# Antibody variants against a Chromobacterium Tir chaperone family protein

The target is a Tir chaperone family protein from Chromobacterium: MPPAAARGRLLFPHPKRKTMPTPFQHAVAELCQSLSLTPPEQMDDSLFTLQVGEHAVHLSEQPARQLLMFCCLSPQQAQADASPLRQNLFSDDPLKPVIGQSAHSQDWVLWNRQPLAHCDAAALQRQLERISDCADLYCNAPEPATPSFAPQALRQQHARLHC

The starting antibody Fv, numbered sequentially along each chain, is: VH: QVQLVQSGAEVKKPGASVKVSCKASGYTDYTAQYHWVRQAPGQGLEWMGYIRILLEEIKYNEKFRGKATMTSDTSASTAYMELSSLRSDDTAVYYCARNTGEDYYIAYWGQGTTVTVSS VL: DIVMTQSPSTLSASVGDRVTITCKASQDVYDYVAWYQQKPGKAPKLLISDASTLQSGVPSRFSGSGSGTEFTLTISSLQPDDFATYFCQQYDDYPYTFGQGTKLEIK

Backbone model:
């Protein structure tokens, strides 16, 4: 059991008199606990980032009351013979990632979404796994995913990954 | 390199509106916040809010809610801020500015857009 | 809103002097404080992040210190190029807020 993270800060990252944690912040804290990660002491109320293997997975409440997860692959990372159209076919799995392409950078944006009210730790972990698995499938250099905090992406709003 | 280039100076009459643009070039980060900061003549800096372009996720300083409207055009990598119902005390330089994406402090600044409201 | 109070408002000093600018937050902002330099007609330039982290390309005569509610910016040996207005800024909580500024005038 992680000594500091598990012992009491997961529901209220800062139990100071500032503000109550939002539902988004609460969901992120529960996910971190389920992954044995220390949640950040200061948490943005709109965006959180996890490093899963080679991929940075971003979590956001967007639109309100929905939990969006997304990951970006540069055009150089995406497999040349991959077909986003096949990926985007309908599915029994509401968490099956959708692939879009940013006009801004031509990156592939892999994303899924679910109602925030339905998000216990298991639901969030499944949502995360679907994104990371999809990223691995379409990336030129697939590797097993092990969730962790990205050092650069997590420094100000997240638990420290190194120390 | 992150570069932020803002639209040119504007002179407006009271009651009009103005839309300031901020085009980002170079390094892209879909999580980056594009902040708007105003500086009235001879005054300090005042944070107005931010937008994340891809997500269209917006946070306003409540002082400017209703006065400022932030939007973006992801295909043009451009953030916009519209000021409505202009008054003479809206005369200021308006900066767009960006965090690094990985850290939340503001690191990159546009050159500023001077908006002058006079009758 | 978190109020950032700078002192002094104006500071006159000579080349070679050690100068210190102080910024006080109305509540604990941890180390989430940045310092900016602004010259007339120009955009602010980031000098220090996280209270004490010197940004790339900023001369080593600039340093920052502090945590919690009290922060300082120090210029160890003032140069002619340092004539400017300096702002502290907290980014612990929204809305982000700036100090009112310190105008540094070189005699």
């Amino acid at each position: 059991m992680p000594p500091a993270a598990a012992r009491g800060r997961l529901l209220f990252p800062h139990p100071k008199r500032k503000t109550m944690p939002t539902p988004f912040q609460h969901a992120v804290a529960e996910l971190c606990q389920s992954l044995s990660l220390t949640p950040p002491e200061q948490m943005d109320d709109s965006l959180f980032t996890l490093q899963v293997g080679e991929h940075a997975v971003h979590l956001s409440e967007q639109p309100a009351r929905q939990l969006l997860m997304f990951c970006c692959l540069s055009p150089q990372q995406a497999q040349a013979d991959a077909s986003p159209l096949r990926q985007n076919l309908f599915s029994d799995d509401p968490l099956k990632p959708v692939i879009g392409q940013s006009a801004h950078s031509q990156d592939w944006v892999l994303w899924n979404r679910q109602p925030l009210a339905h998000c216990d730790a298991a639901a969030l972990q499944r949502q995360l796994e679907r994104i990371s698995d999809c990223a691995d499938l379409y990336c030129n250099a697939p590797e097993p995913a092990t969730p962790s905090f990205a050092p650069q992406a997590l420094r100000q709003q997240h638990a420290r990954l190194h120390c | 390199q992150v570069q932020l280039v803002q639209s040119g100076a504007e002179v407006k009459k009271p009651g009009a509106s103005v839309k300031v643009s901020c085009k980002a070039s170079g390094y892209t980060d879909y999580t980056a916040q594009y902040h708007w900061v105003r500086q009235a003549p001879g005054q300090g800096l005042e944070w107005m809010g931010y937008i994340r372009i891809l997500l269209e996720e917006i946070k306003y300083n409540e002082k400017f809610r209703g006065k400022a409207t932030m939007t973006s055009d992801t295909s043009a990598s451009t953030a916009y801020m519209e000021l409505s119902s202009l008054r003479s005390d809206d005369t200021a330089v308006y900066y767009c500015a960006r965090n690094t994406g990985e850290d939340y402090y503001i690191a990159y600044w546009g050159q500023g857009t001077t908006v002058t409201v006079s009758s | 809103d978190i109020v950032m109070t700078q002192s002094p408002s104006t500071l006159s000093a000579s080349v070679g002097d050690r100068v210190t600018i102080t910024c006080k937050a109305s509540q604990d902002v941890y180390d989430y404080v940045a310092w900016y330099q602004q010259k007339p007609g120009k955009a602010p330039k980031l000098l220090i992040s996280d209270a004490s982290t010197l940004q790339s390309g900023v001369p080593s005569r600039f340093s920052g210190s502090g945590s919690g509610t009290e922060f300082t910016l120090t210029i160890s040996s003032l140069q002619p190029d340092d004539f400017a207005t300096y702002f502290c800024q907290q980014y612990d909580d929204y809305p982000y807020t700036f100090g009112q500024g310190t105008k540094l005038e070189i005699k």

All structures and binding effects here are computed predictions, not laboratory measurements.

## In and around the target's E41–S46 loop

Q: What happens with heavy T31I in CDR-H1 and heavy R52Y in CDR-H2?

A: The pair is predicted to be very harmful, so the start remains the baseline. There, heavy T31 rests on target L47 and H58, while heavy R52 forms a salt bridge with target D44, hydrogen-bonds to S46 and touches L47. The variant cannot be placed reliably, and neither substitution can be blamed alone.

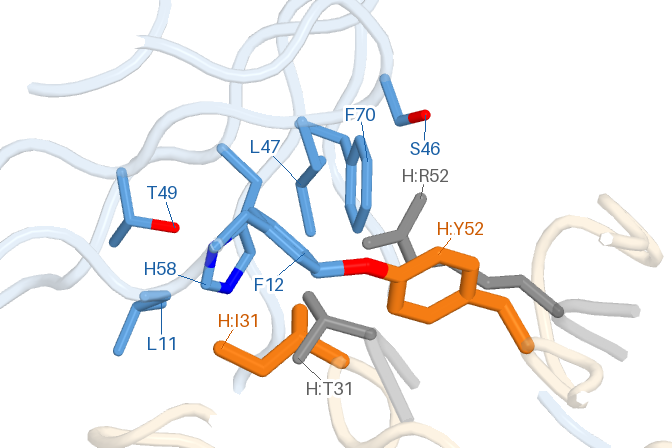
Heavy T31I and R52Y near target S46, L47 and H58, with old side chains gray, new ones orange and target residues blue. Throughout, dashed lines are the polar contacts of just the one model drawn; some don't hold up in repeat predictions, and the text doesn't count them.

Q: How do heavy D103E in CDR-H3 and light Y32Q in CDR-L1 fare?

A: They are predicted to be harmless but no help, and are not kept. Heavy D103 lies against target Q156 and light Y32 grazes target Q42, whereas neither replacement holds a contact. The binder shifts, breaking the bonds from heavy Y30 to target D107 and heavy R52 to target D44. The contacts do not explain why this costs so little.

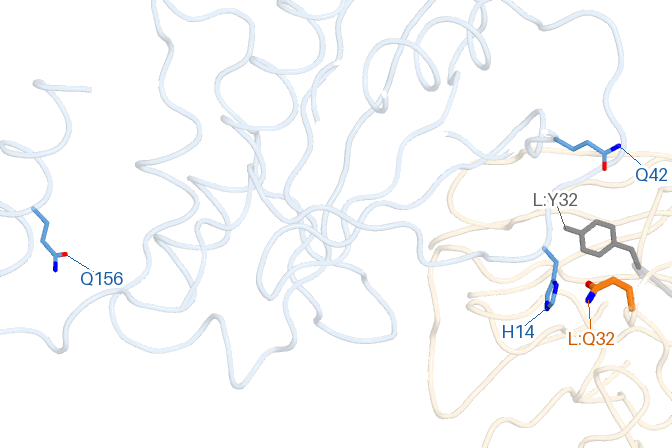
Light Y32Q with target H14, Q42 and Q156.

Q: What about light D31K with light Y32W, both in CDR-L1?

A: This variant is expected to be a stronger binder and becomes the baseline. Light D31 has no lasting partner, but K31 forms a salt bridge with target E41, and light W32 covers target E41 and Q42. A positive charge and a broader ring plausibly suit this acidic loop. As the binder repositions, heavy Q33 gains a hydrogen bond to target D44 and heavy Y104 loses one.

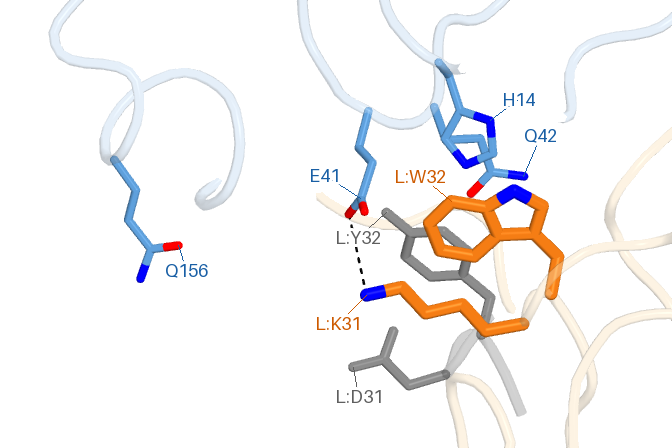
Light D31K and Y32W with target H14, E41 and Q42.

Q: What follows from heavy L55F in CDR-H2 plus light Y30W in CDR-L1?

A: The result is computed to be highly unfavorable and is discarded. In the baseline, heavy L55 touches target F70 and makes a backbone hydrogen bond to Q62, while light Y30 meets target H14 and hydrogen-bonds to E41. Either larger side chain might crowd its site, but no dependable structure emerges to show it.

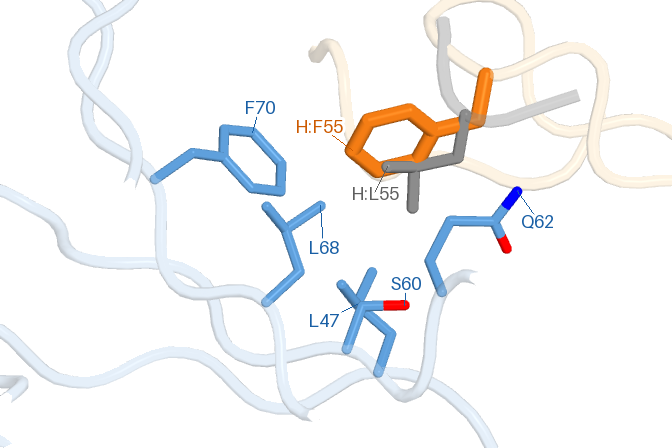
Heavy L55F among target Q62, L68 and F70.

Q: Does heavy Q33N in CDR-H1 make a difference?

A: Yes, it is predicted to be very harmful, and Q33 stays. Heavy Q33 hydrogen-bonds to target D44, and the shorter amide may not reach. That remains a guess, since the variant's placement is uncertain.

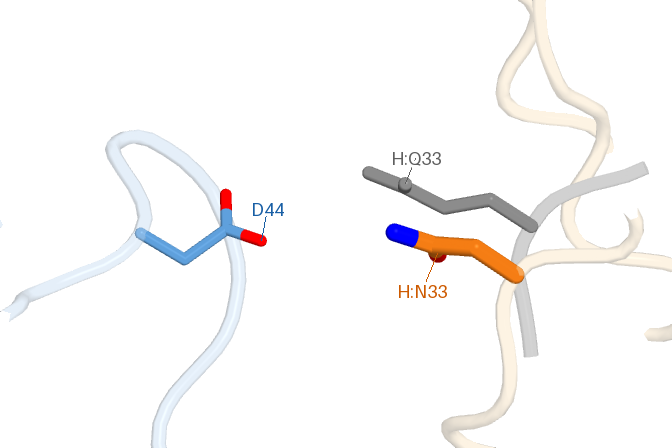
Heavy Q33N beside target D44.

## The target's strands and flanking loops

Q: What does heavy L54F do in CDR-H2?

A: It is predicted to be helpful and joins the baseline. Heavy L54 contacts target F70, while F54 reaches both F70 and V109. The ring apparently covers more of this hydrophobic strand surface.

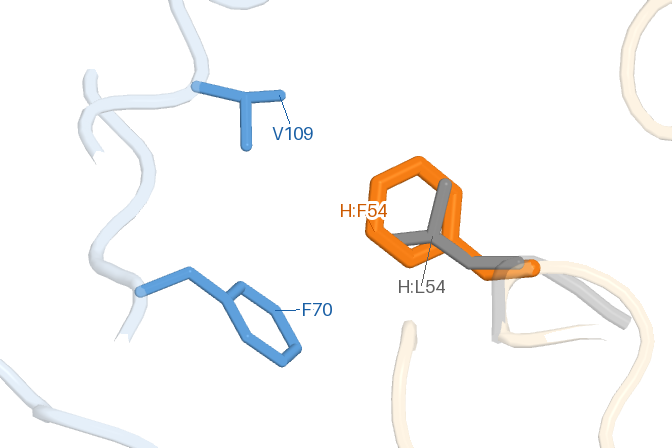
Heavy L54F with target F70 and V109.

Q: How does light K31Y compare?

A: A weaker binder is expected, so K31 is retained. The salt bridge to target E41 gives way to contact with target P2, the binder moves, and light Y30 loses its hydrogen bond to E41. A neutral ring seems a poor trade for a complementary charge.

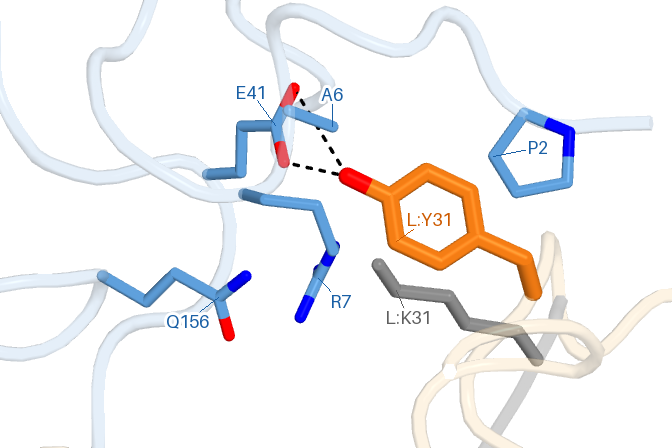
Light K31Y with target P2, R7 and E41.

Q: What comes of heavy T31V in CDR-H1 with heavy Y104L in CDR-H3?

A: The combination is computed to be favorable, and both carry forward. Despite a shift in pose, heavy V31 still sits on target L47 and H58. Heavy L104 keeps the tyrosine's contacts with target Q42 and D44, without its hydrogen bond to the D44 backbone. Valine may suit the nonpolar L47 better than threonine does, but neither substitution is tested alone.

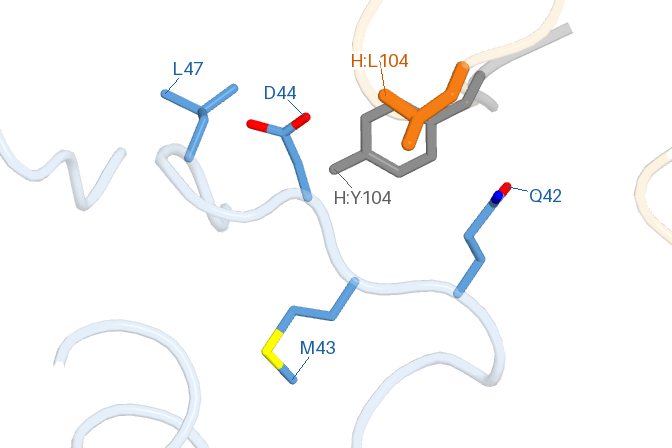
Heavy Y104L near target Q42, M43, D44 and L47.

Q: What is the effect of light V29W and Y30T in CDR-L1?

A: Predicted binding is essentially unchanged, and the baseline stands. Unlike V29, light W29 finds a partner in target K16, while light T30 gives up the tyrosine's contacts with target H14 and E41. Light K31 adds packing against target E41, so gains may offset losses.

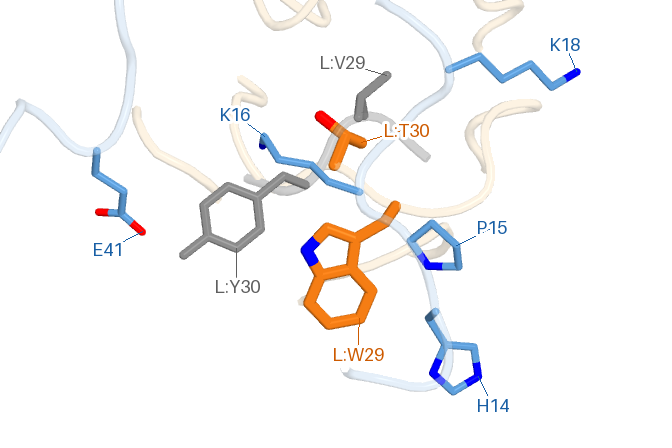
Light V29W and Y30T with target H14, K16 and E41.

Q: How does CDR-H1 respond to heavy Y30S and V31L?

A: The variant is expected to be a much weaker binder and is dropped. Heavy Y30 lies across target F70, C72 and D107 and hydrogen-bonds to S105 and D107, and serine keeps none of this. Heavy L31 adds target F70 to the valine's contacts, and the binder shifts, rearranging its contacts with target H104. Losing the tyrosine is the likelier cause, though leucine may contribute.

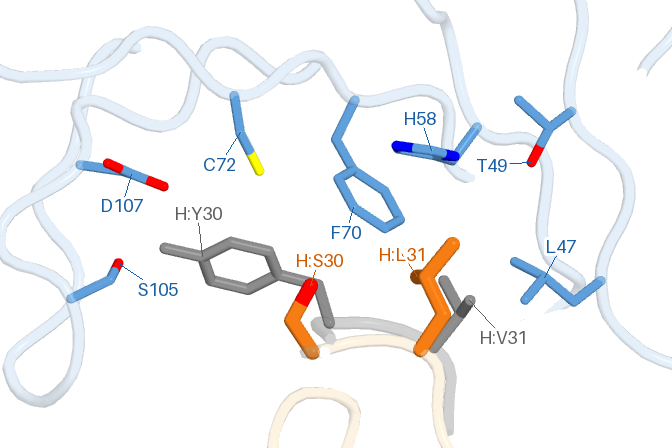
Heavy Y30S and V31L with target L47, H58, F70, C72, S105 and D107.

## Light position 32 and heavy CDR-H2

Q: What does light W32S do?

A: It is computed to be unfavorable, so W32 stays. Serine hydrogen-bonds to target Q42 but gives up the packing over E41 and Q42. Light Y30 picks up target R17, yet its hydrogen bond to E41 disappears, as does the salt bridge from light K31. The large ring may hold its neighbors in position.

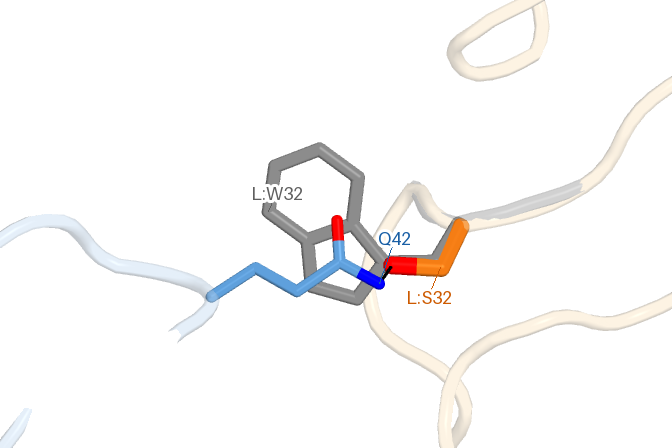
Light W32S beside target Q42, with the old binder laid onto the new pose.

Q: How do heavy R52K and L55P fare together?

A: They are predicted to be very harmful, and neither is kept. No trustworthy complex shows what becomes of the arginine's contacts with target D44, S46 and L47, or the leucine's with target Q62 and F70. Lysine lacks arginine's flat, branched hydrogen-bonding group, and proline constrains the backbone, so either could be responsible.

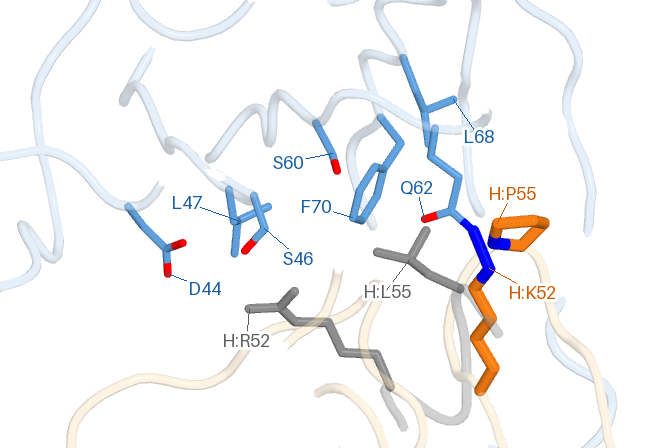
Heavy R52K and L55P with target D44, S46, Q62 and F70.

Q: What about heavy F54R?

A: A much weaker binder is expected, and F54 remains. Arginine leaves target F70 and V109 to hydrogen-bond with target S102 and the C163 backbone. In the altered pose, heavy Y30 loses its hold on target S105 and D107. A charged side chain appears ill suited to this hydrophobic patch.

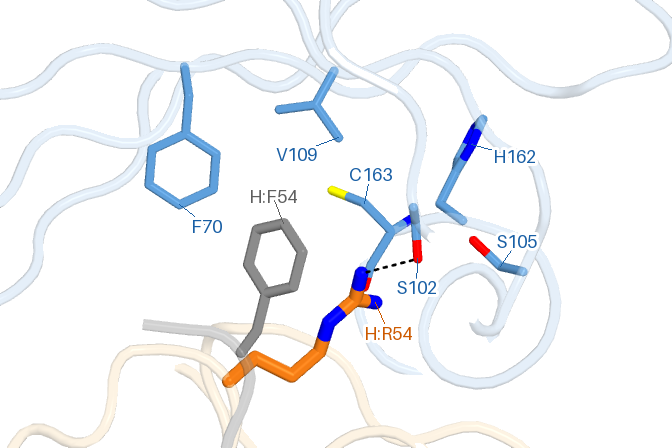
Heavy F54R with target F70, S102, V109 and C163.

Q: What happens with light W32Y?

A: It is predicted to be harmful, leaving the baseline intact. Tyrosine hydrogen-bonds to the backbone of target E41 and Q42 but packs only against Q42, and light Y30 loses its bond to E41. This reversion shows that tryptophan contributes in its own right, probably through its broader surface.

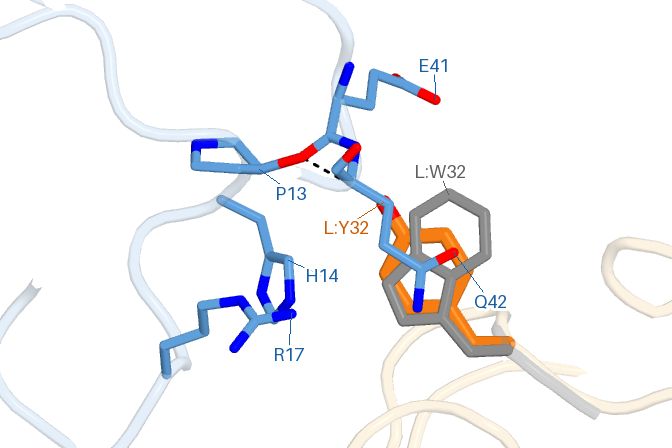
Light W32Y with target H14, E41 and Q42.

Q: And if heavy R52Y accompanies light W32Y?

A: The pair is computed to be highly unfavorable and is set aside. Heavy Y52 touches target D44 and L47 and hydrogen-bonds to D44, but the salt bridge and the S46 bond are gone. Light Y32 hydrogen-bonds to target E41 and rests on Q42. Heavy Q33 and Y50 also gain hydrogen bonds to target D44. The predicted loss exceeds that of light W32Y alone, suggesting that neutral bonds do not replace the arginine's charge.

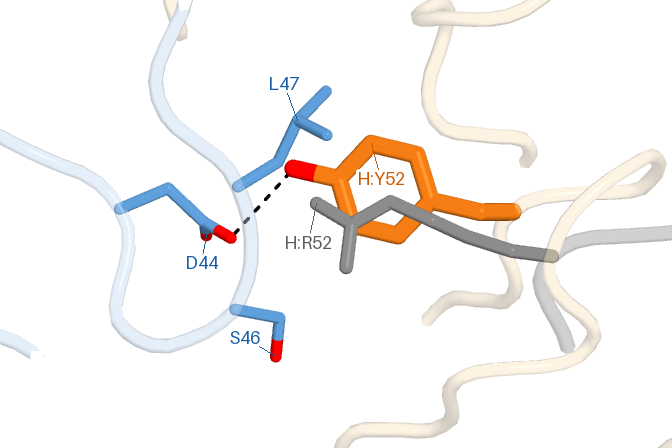
Heavy R52Y with target D44, S46 and L47.

## The whole interface

The best design carries heavy T31V, L54F and Y104L with light D31K and Y32W, and is expected to be a much stronger binder than the start: VH: QVQLVQSGAEVKKPGASVKVSCKASGYTDYVAQYHWVRQAPGQGLEWMGYIRIFLEEIKYNEKFRGKATMTSDTSASTAYMELSSLRSDDTAVYYCARNTGEDLYIAYWGQGTTVTVSS VL: DIVMTQSPSTLSASVGDRVTITCKASQDVYKWVAWYQQKPGKAPKLLISDASTLQSGVPSRFSGSGSGTEFTLTISSLQPDDFATYFCQQYDDYPYTFGQGTKLEIK

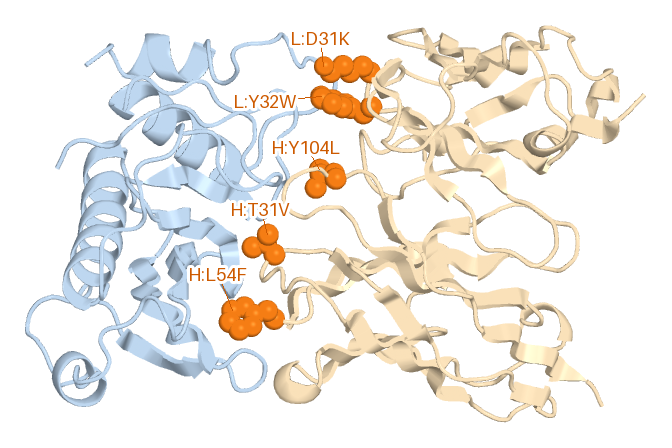
The final complex, with the target pale blue, the binder pale orange and side chains that differ from the start as orange spheres.

On the target's strands, the predictions favor nonpolar coverage: heavy F54 over target F70 and V109, and heavy Y30 over target F70 and C72, with hydrogen bonds to nearby S105 and D107. Heavy V31 and L55 also fit this surface, as heavy L104 fits against target Q42 and D44, although these positions are varied only in pairs.

Along the acidic loop, they favor positive charge, with heavy R52 facing target D44 and light K31 facing target E41, backed by the broad ring of light W32. Heavy K59, never varied, pairs with target D45. Glutamine is preferred to asparagine at heavy 33, even though its bond to target D44 is absent from the final model.

The predictions argue against arginine at heavy 54, smaller side chains at light 32 and probably heavy 30, and trading salt bridges or broad packing for extra hydrogen bonds.